The target is the BRCT domain of DNA ligase from Treponema pallidum.

Target sequence: ETVHPLQGKSFYFSGASRSMNHKHAQEKVRALGGDVASSVTAQLDYLVFYSQSTRYRTACALGIQIISEETLHKLIATAQSPLHTDAHV

Starting minibinder sequence: MSPSERLLEYLNDQVSEFIMNLDQIGLRLVERLEAAGMDPADVTRISIAISATLDALDRALKREARRIASQ

Structure prediction before any mutation:
Amino acid sequence: ETVHPLQGKSFYFSGASRSMNHKHAQEKVRALGGDVASSVTAQLDYLVFYSQSTRYRTACALGIQIISEETLHKLIATAQSPLHTDAHV
Amino acid sequence: MSPSERLLEYLNDQVSEFIMNLDQIGLRLVERLEAAGMDPADVTRISIAISATLDALDRALKREARRIASQ
């Protein structure tokens, strides 16, 4: 039985962790079974882009998928949907 | 939230802010090297070295934060 729709997915959140939206997004990802990564490595699935950084450059060099905050919110919304699925991002 | 958990959250937030600030300083170095015409592959290597070093520092400081909060 799967109750963790983001199980096995890791997300690195660039930018300040002090943003309320930033912290809420991290909490939602964790609640859905996703991993909030503390570093950018080749095993990272997503970097959530907020601003330029050396971590962003590293993610680009490693071929890590870069997603916007909007895309992340759509992924979260899709993962939170009941068994009825609509077209999402 | 227990006092220990509250302290750990505070320390982790402070470490994260410190590391983010250092990243921005490192990014300015990388940008100056680009503007100076350094080979893009070398700029990338420097940026990756900065990023990896900051990840290691972040881990070390958060390890100390956990030790402090557990006392």

All structures and binding effects described here are computed estimates that would take experiments to confirm.

Q: Binder residue N21, on helix 1, has no steady contact with the target. Give me a call on N21D: keep, cut, or indifferent?

A: Keep; predicted binding improves, and this variant becomes the running best. D21 has no steady partner either, so the contacts do not explain the gain. The added negative charge may suit the target's nearby R18.

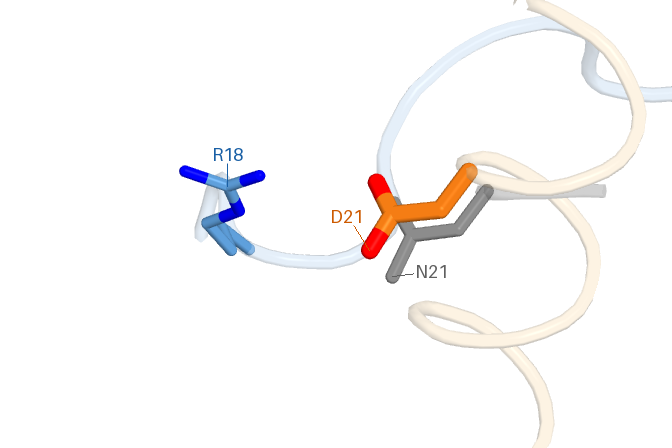
N21D beside target R18, with the old side chain in gray, the new one in orange and target residues in blue. The close-ups each come from a single predicted structure, whose polar contacts are dashed; the text follows the consensus of the predictions, so the two can differ.

Q: M20, on binder helix 1, rests against target G15. Would you expect the M20D variant to bind less or more avidly than the running best?

A: More avidly, by prediction, so M20D joins N21D in the running best. D20 lies against target G15 and S17, hydrogen-bonds to both the backbone and side chain of S17, and forms a salt bridge with target R55. Binder D21 also gains a salt bridge with target R18. A carboxylate probably suits this site because it engages donors and a positive charge that methionine leaves unused.

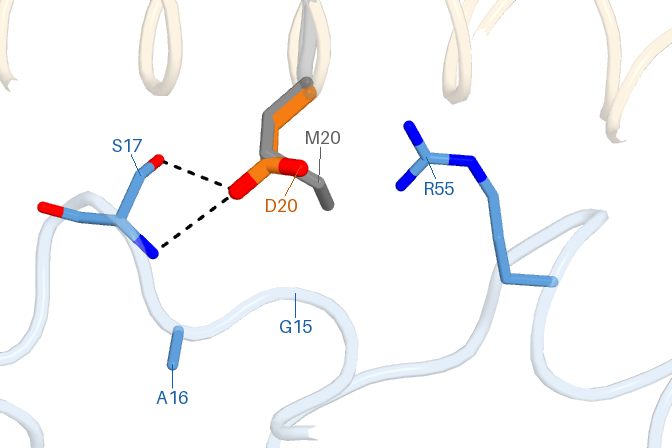
M20D with target G15, A16, S17 and R55.

Q: D58, on binder helix 2, only grazes target S38. Say we put D58S into the binder. Gain, loss, or no real change in binding?

A: No real change is predicted, and the running best stands. S58 has no steady target contact, while binder D55 gains a hydrogen bond to the backbone of target V40. Position 58 seems too peripheral for its charge to matter much.

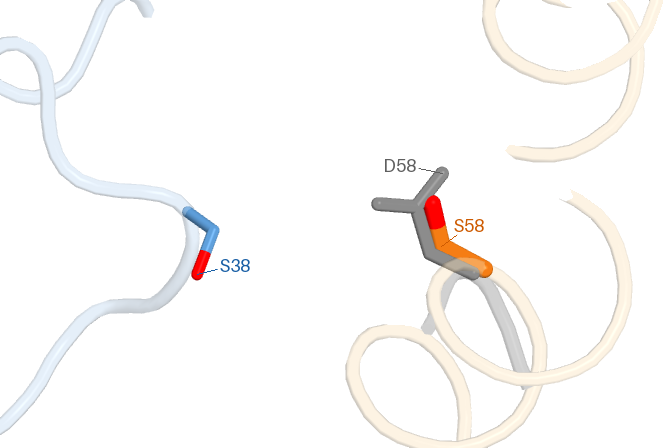
D58S with target S38.

Q: E17, on binder helix 1, lies against target R18 and forms a salt bridge with it. Does the E17Q variant bind less well than the running best?

A: No, it is predicted to bind about as well, and E17 stays. The neutral glutamine gives up the salt bridge but touches both target S17 and R18. Either the charge pair is worth little, or the added contact makes up for it.

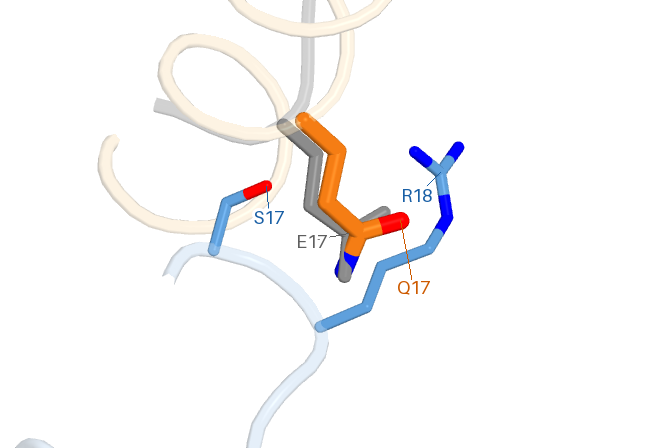
E17Q with target S17 and R18.

Q: I50, on binder helix 2, sits against target T54. Describe the change in predicted affinity resulting from I50V.

A: Predicted affinity holds steady, and the mutation is not carried forward. Valine still reaches target T54, which suggests that isoleucine's extra carbon is dispensable.

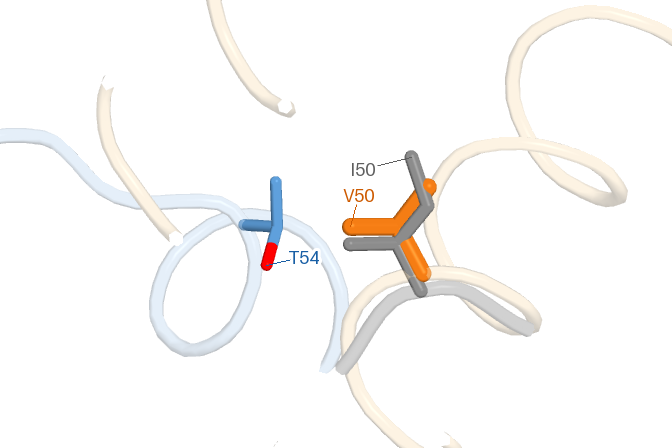
I50V with target T54.

Q: D23, on binder helix 1, nestles against target S53 and T54, hydrogen-bonds to the backbone and side chain of T54, and forms a salt bridge with target R55. What is your call on D23N: keep, cut, or indifferent?

A: Cut; predicted binding worsens sharply. The variant cannot be placed reliably on the target, so its contacts are unknown. Asparagine is close to aspartate in size, which points to the lost charge, or the exchange of an acceptor oxygen for a donor group, as the likely cause.

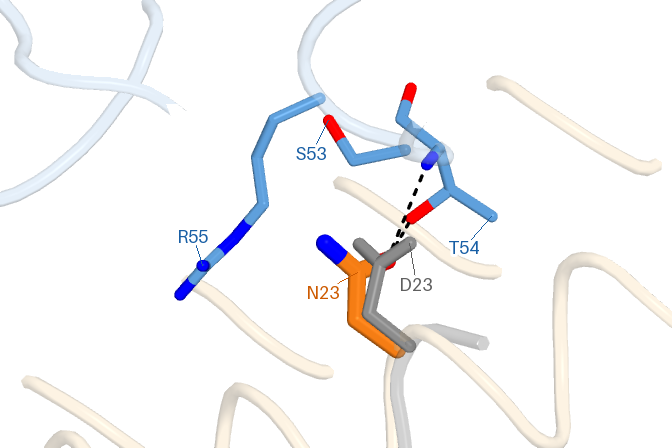
D23N with target S53, T54 and R55.

Q: S16, on binder helix 1, brushes target S17. Can you tell me whether the S16I variant binds less or more avidly than the running best?

A: Less avidly, as computed, so S16 stays. I16 also makes only glancing contact with target S17, but binder D20 loses its hydrogen bond to that residue's backbone and its salt bridge with target R55. The bulkier, branched side chain may nudge D20, one helical turn away, out of position.

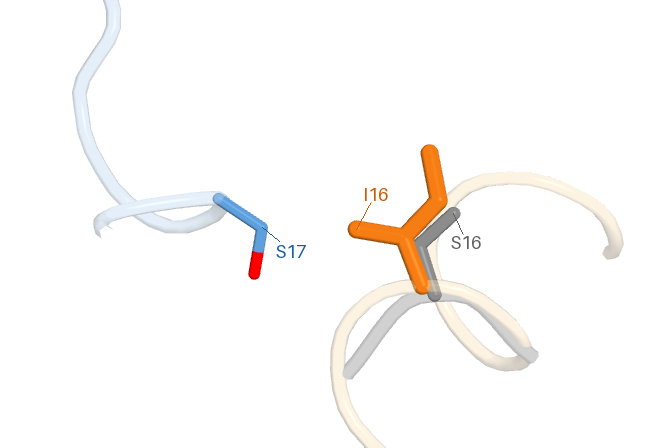
S16I with target S17.

Q: L27, on binder helix 1, leans on target Q52 and S53. Suppose the binder carries L27N. Gain, loss, or no real change?

A: No real change in modelled binding, and L27 remains. N27 keeps both contacts and adds a hydrogen bond to target R57, which binder S47 now also rests against. The new polar interaction may simply offset the loss of leucine's nonpolar surface.

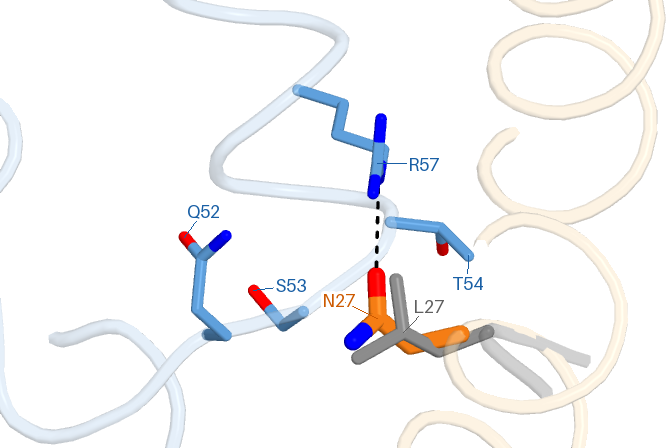
L27N with target Q52, S53, T54 and R57.

Q: I48, on binder helix 2, presses against target T58. Is the I48R variant a weaker binder than the running best?

A: No, its predicted binding is about the same, and the running best is unchanged. R48 only skims target T58, A61 and L62. Close packing here appears optional, and the flexible arginine can probably bend out of the way.

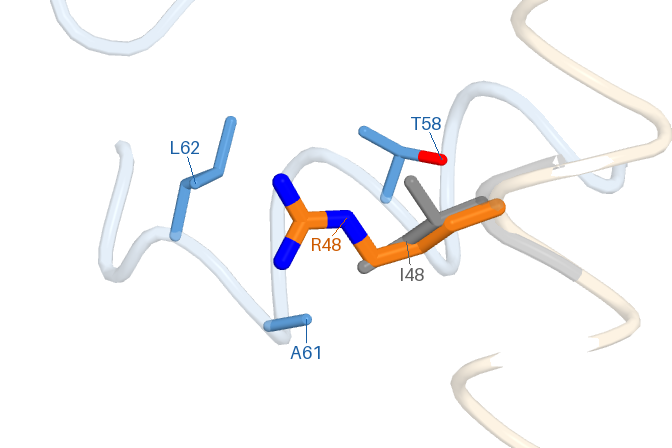
I48R with target T58, A61 and L62.

Q: The same binder residue, I48, still meets target T58 in the running best. Describe what I48W does to predicted affinity.

A: Predicted affinity falls, and the mutation is dropped. W48 spreads across target T58, A61 and L62, but binder D20 loses its salt bridge with target R55. Unlike arginine, the large rigid ring may shift the binder enough to cost more elsewhere than it gains locally.

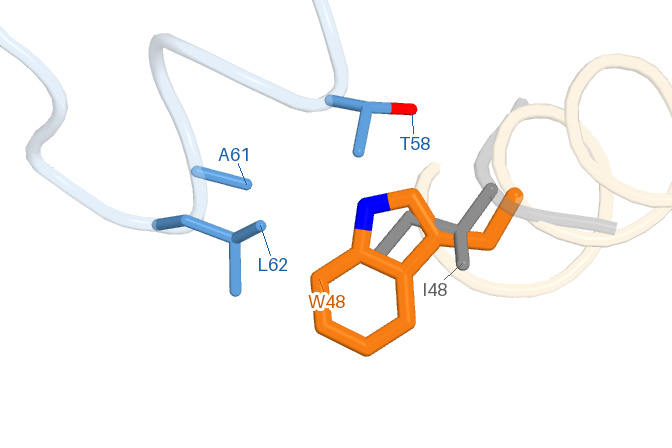
I48W with target T58, A61 and L62.

Q: S47, on binder helix 2, makes only faint contact with target T54, R57 and T58. Give me a call on S47T: keep, cut, or indifferent?

A: Keep; computed binding improves, and the running best now carries N21D, M20D and S47T. T47 settles against target T54 and R57. Binder S51 gains packing against target T58, and binder D55 gains hydrogen bonds to target Y12 and the V40 backbone, although binder V30 loses touch with target R57. The added methyl group probably fills a small gap and seats helix 2 better.

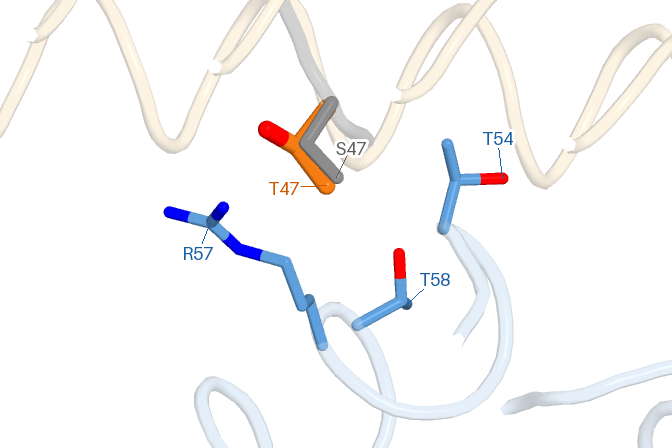
S47T with target T54, R57 and T58.

Q: Binder E17 retains its packing and salt bridge with target R18. Would the E17I variant bind less or more avidly than the running best?

A: About equally avidly, by prediction, so E17 is retained. I17 lies against target S17 and R18 with no salt bridge. As with glutamine, contact along the side chain seems able to stand in for the charge.

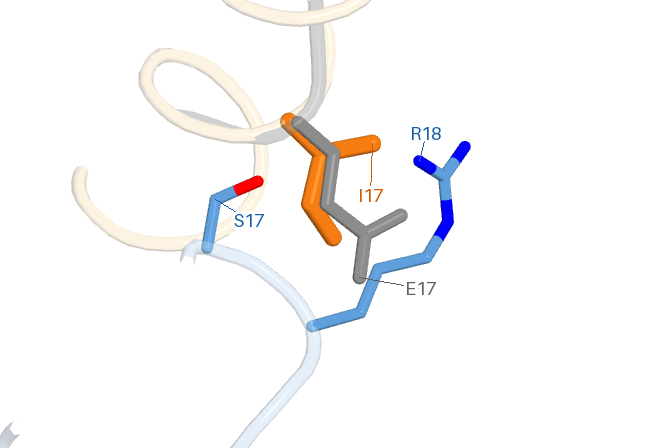
E17I with target S17 and R18.

Q: Binder T47 now fits against target T54 and R57. Say we introduce T47E. Gain, loss, or no real change in binding?

A: A predicted loss, and T47 stays. E47 touches target R57 and forms a salt bridge with it, while its backbone hydrogen-bonds to target T58. However, it leaves target T54, binder D23 loses packing against target R55, and binder S51 loses its hydrogen bond to target T58. A compact fit apparently matters more here than an extra charge pair.

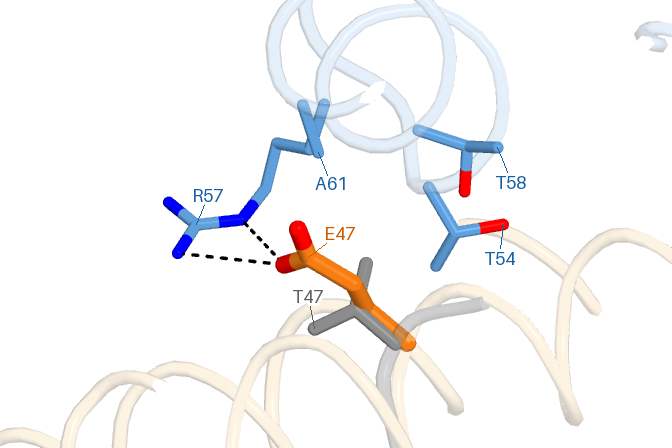
T47E with target T54, R57, T58 and A61.

Q: R59, on binder helix 2, rests on target S38. Does the R59K variant bind less well than the running best?

A: No, it is expected to bind about as well, and it is not adopted. K59 has no steady target contact, and binder D23 loses packing against target R55. Neither contact seems to contribute much by itself.

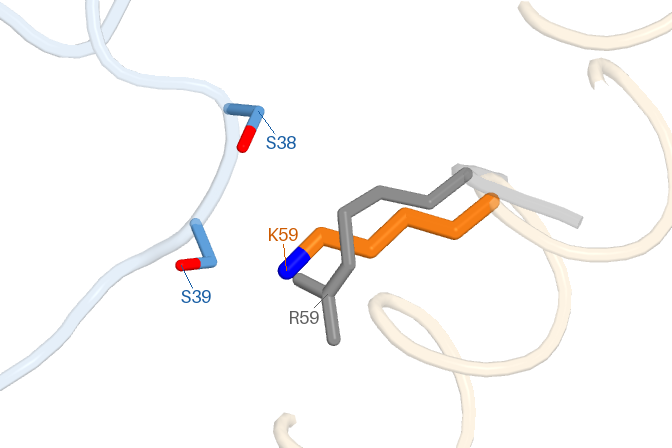
R59K with target S38 and S39.

Q: Binder D23 now touches target S53, T54 and R55, with hydrogen bonds to the T54 side chain and the T54 and R55 backbones, plus a salt bridge to R55. Describe the change in predicted affinity from D23N in this background.

A: Predicted affinity falls steeply, and D23 stays. N23 still touches target S53 and keeps both hydrogen bonds to target T54, but every link to target R55 disappears. Binder D20 also loses its salt bridge with that arginine, and binder S51 its hydrogen bond to target T58. The negative charge likely anchors R55 in a network that a neutral amide cannot sustain.

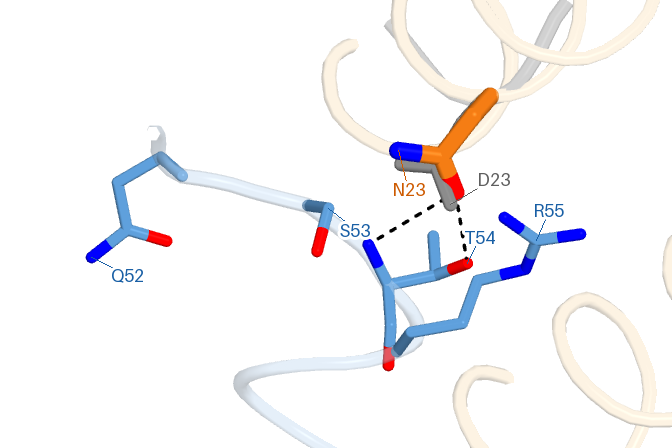
D23N with target Q52, S53, T54 and R55.

Q: D55, on binder helix 2, touches target S39, hydrogen-bonds to target Y12 and the V40 backbone, and forms a salt bridge with target R55. Your call on D55Y: keep, cut, or indifferent?

A: Cut; modelled binding worsens. Binder Y55 keeps only the contact with target S39. Farther away, binder E9 loses a salt bridge with target K23, and binder D20 pulls away from target G15. A bulky neutral ring presumably cannot replace a short carboxylate serving several polar partners.

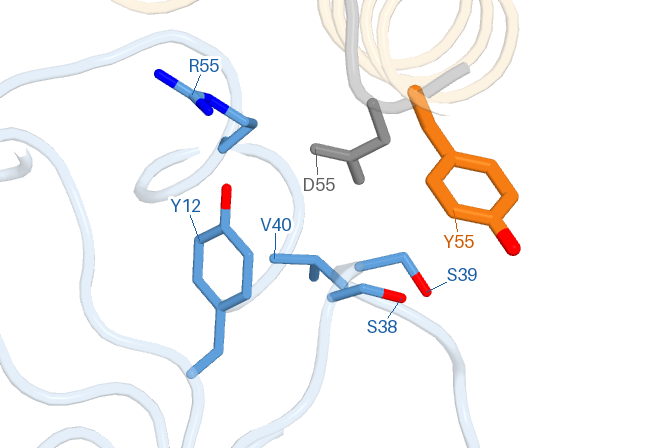
D55Y with target Y12, S38, S39, V40 and R55.

Q: Binder D23 holds the target's S53 to R55 stretch through packing, hydrogen bonds and a salt bridge. May I ask whether the D23Y variant binds less or more avidly than the running best?

A: Far less avidly, according to the prediction, and it is discarded. No trustworthy bound arrangement emerges, so there are no new contacts to read. Like asparagine, tyrosine removes the charge that this site seems to need, and its bulk may add crowding.

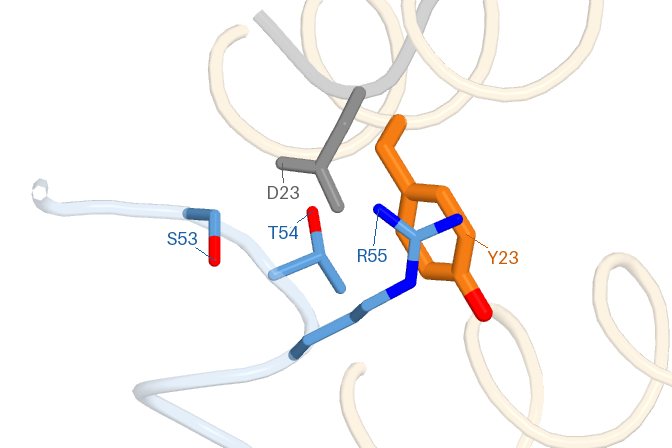
D23Y with target S53, T54 and R55.

Q: Binder E17 still lies along target R18 and pairs with its charge. Say we make E17Q with S47T now in place. Gain, loss, or no real change?

A: No real change in predicted binding, so the running best stands. Q17 again touches target S17 and R18 without a salt bridge, supporting the inference that this position is tolerant.

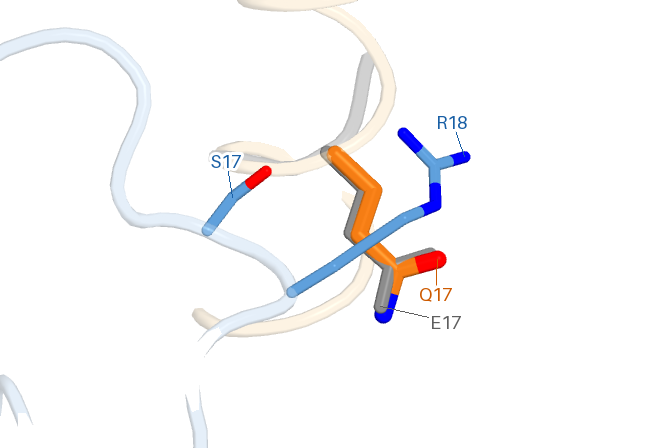
E17Q with target S17 and R18.

Q: L54, on binder helix 2, is just within reach of target T54 and R55. Does the L54M variant bind less well than the running best?

A: No, computed binding is about equal, and L54 stays. M54 rests against target R55, while binder D23 loses its hydrogen bond to that residue's backbone. The two changes may cancel.

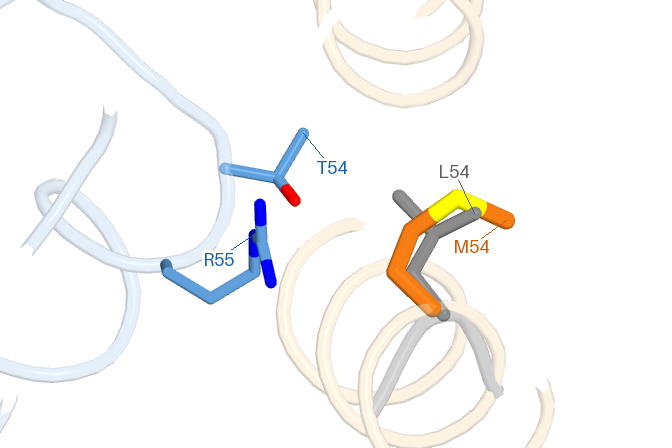
L54M with target T54 and R55.

The best design overall carries M20D, N21D and S47T. It is predicted to bind far better than the starting design, and its interface is modelled with confidence.

Final sequence: MSPSERLLEYLNDQVSEFIDDLDQIGLRLVERLEAAGMDPADVTRITIAISATLDALDRALKREARRIASQ

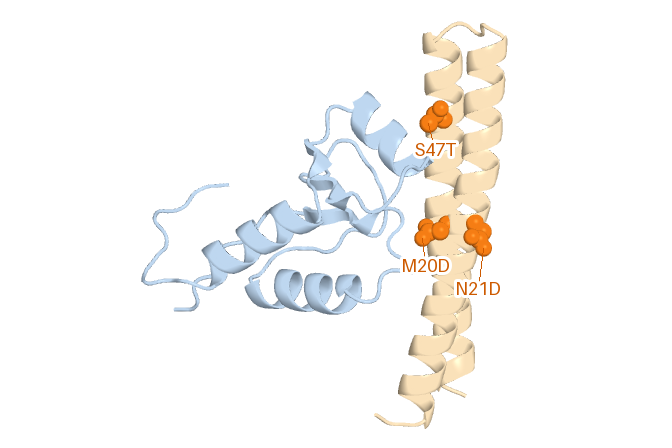
The whole final complex, with the target in pale blue, the binder in pale orange and the side chains that differ from the start as orange spheres.

For this target, the predictions favor short acidic side chains gathered around its R55. Binder D20, D23 and D55 all form salt bridges with that arginine while hydrogen-bonding to the target backbone. Binder position 23 is the most sensitive one tested, where even asparagine is very costly. Aspartate is also favored at binder position 21, near target R18, and a compact threonine at binder position 47, against target T54 and R57.

Binder positions 17, 27, 50, 54, 58 and 59 accept the mutations tried with little predicted effect, and position 48 accepts arginine. The predictions argue against removing the carboxylate at binder position 23 or 55, and against isoleucine at 16, glutamate at 47 or tryptophan at 48. Added packing or a new salt bridge can still leave predicted binding weaker when the network around target R55 is disturbed.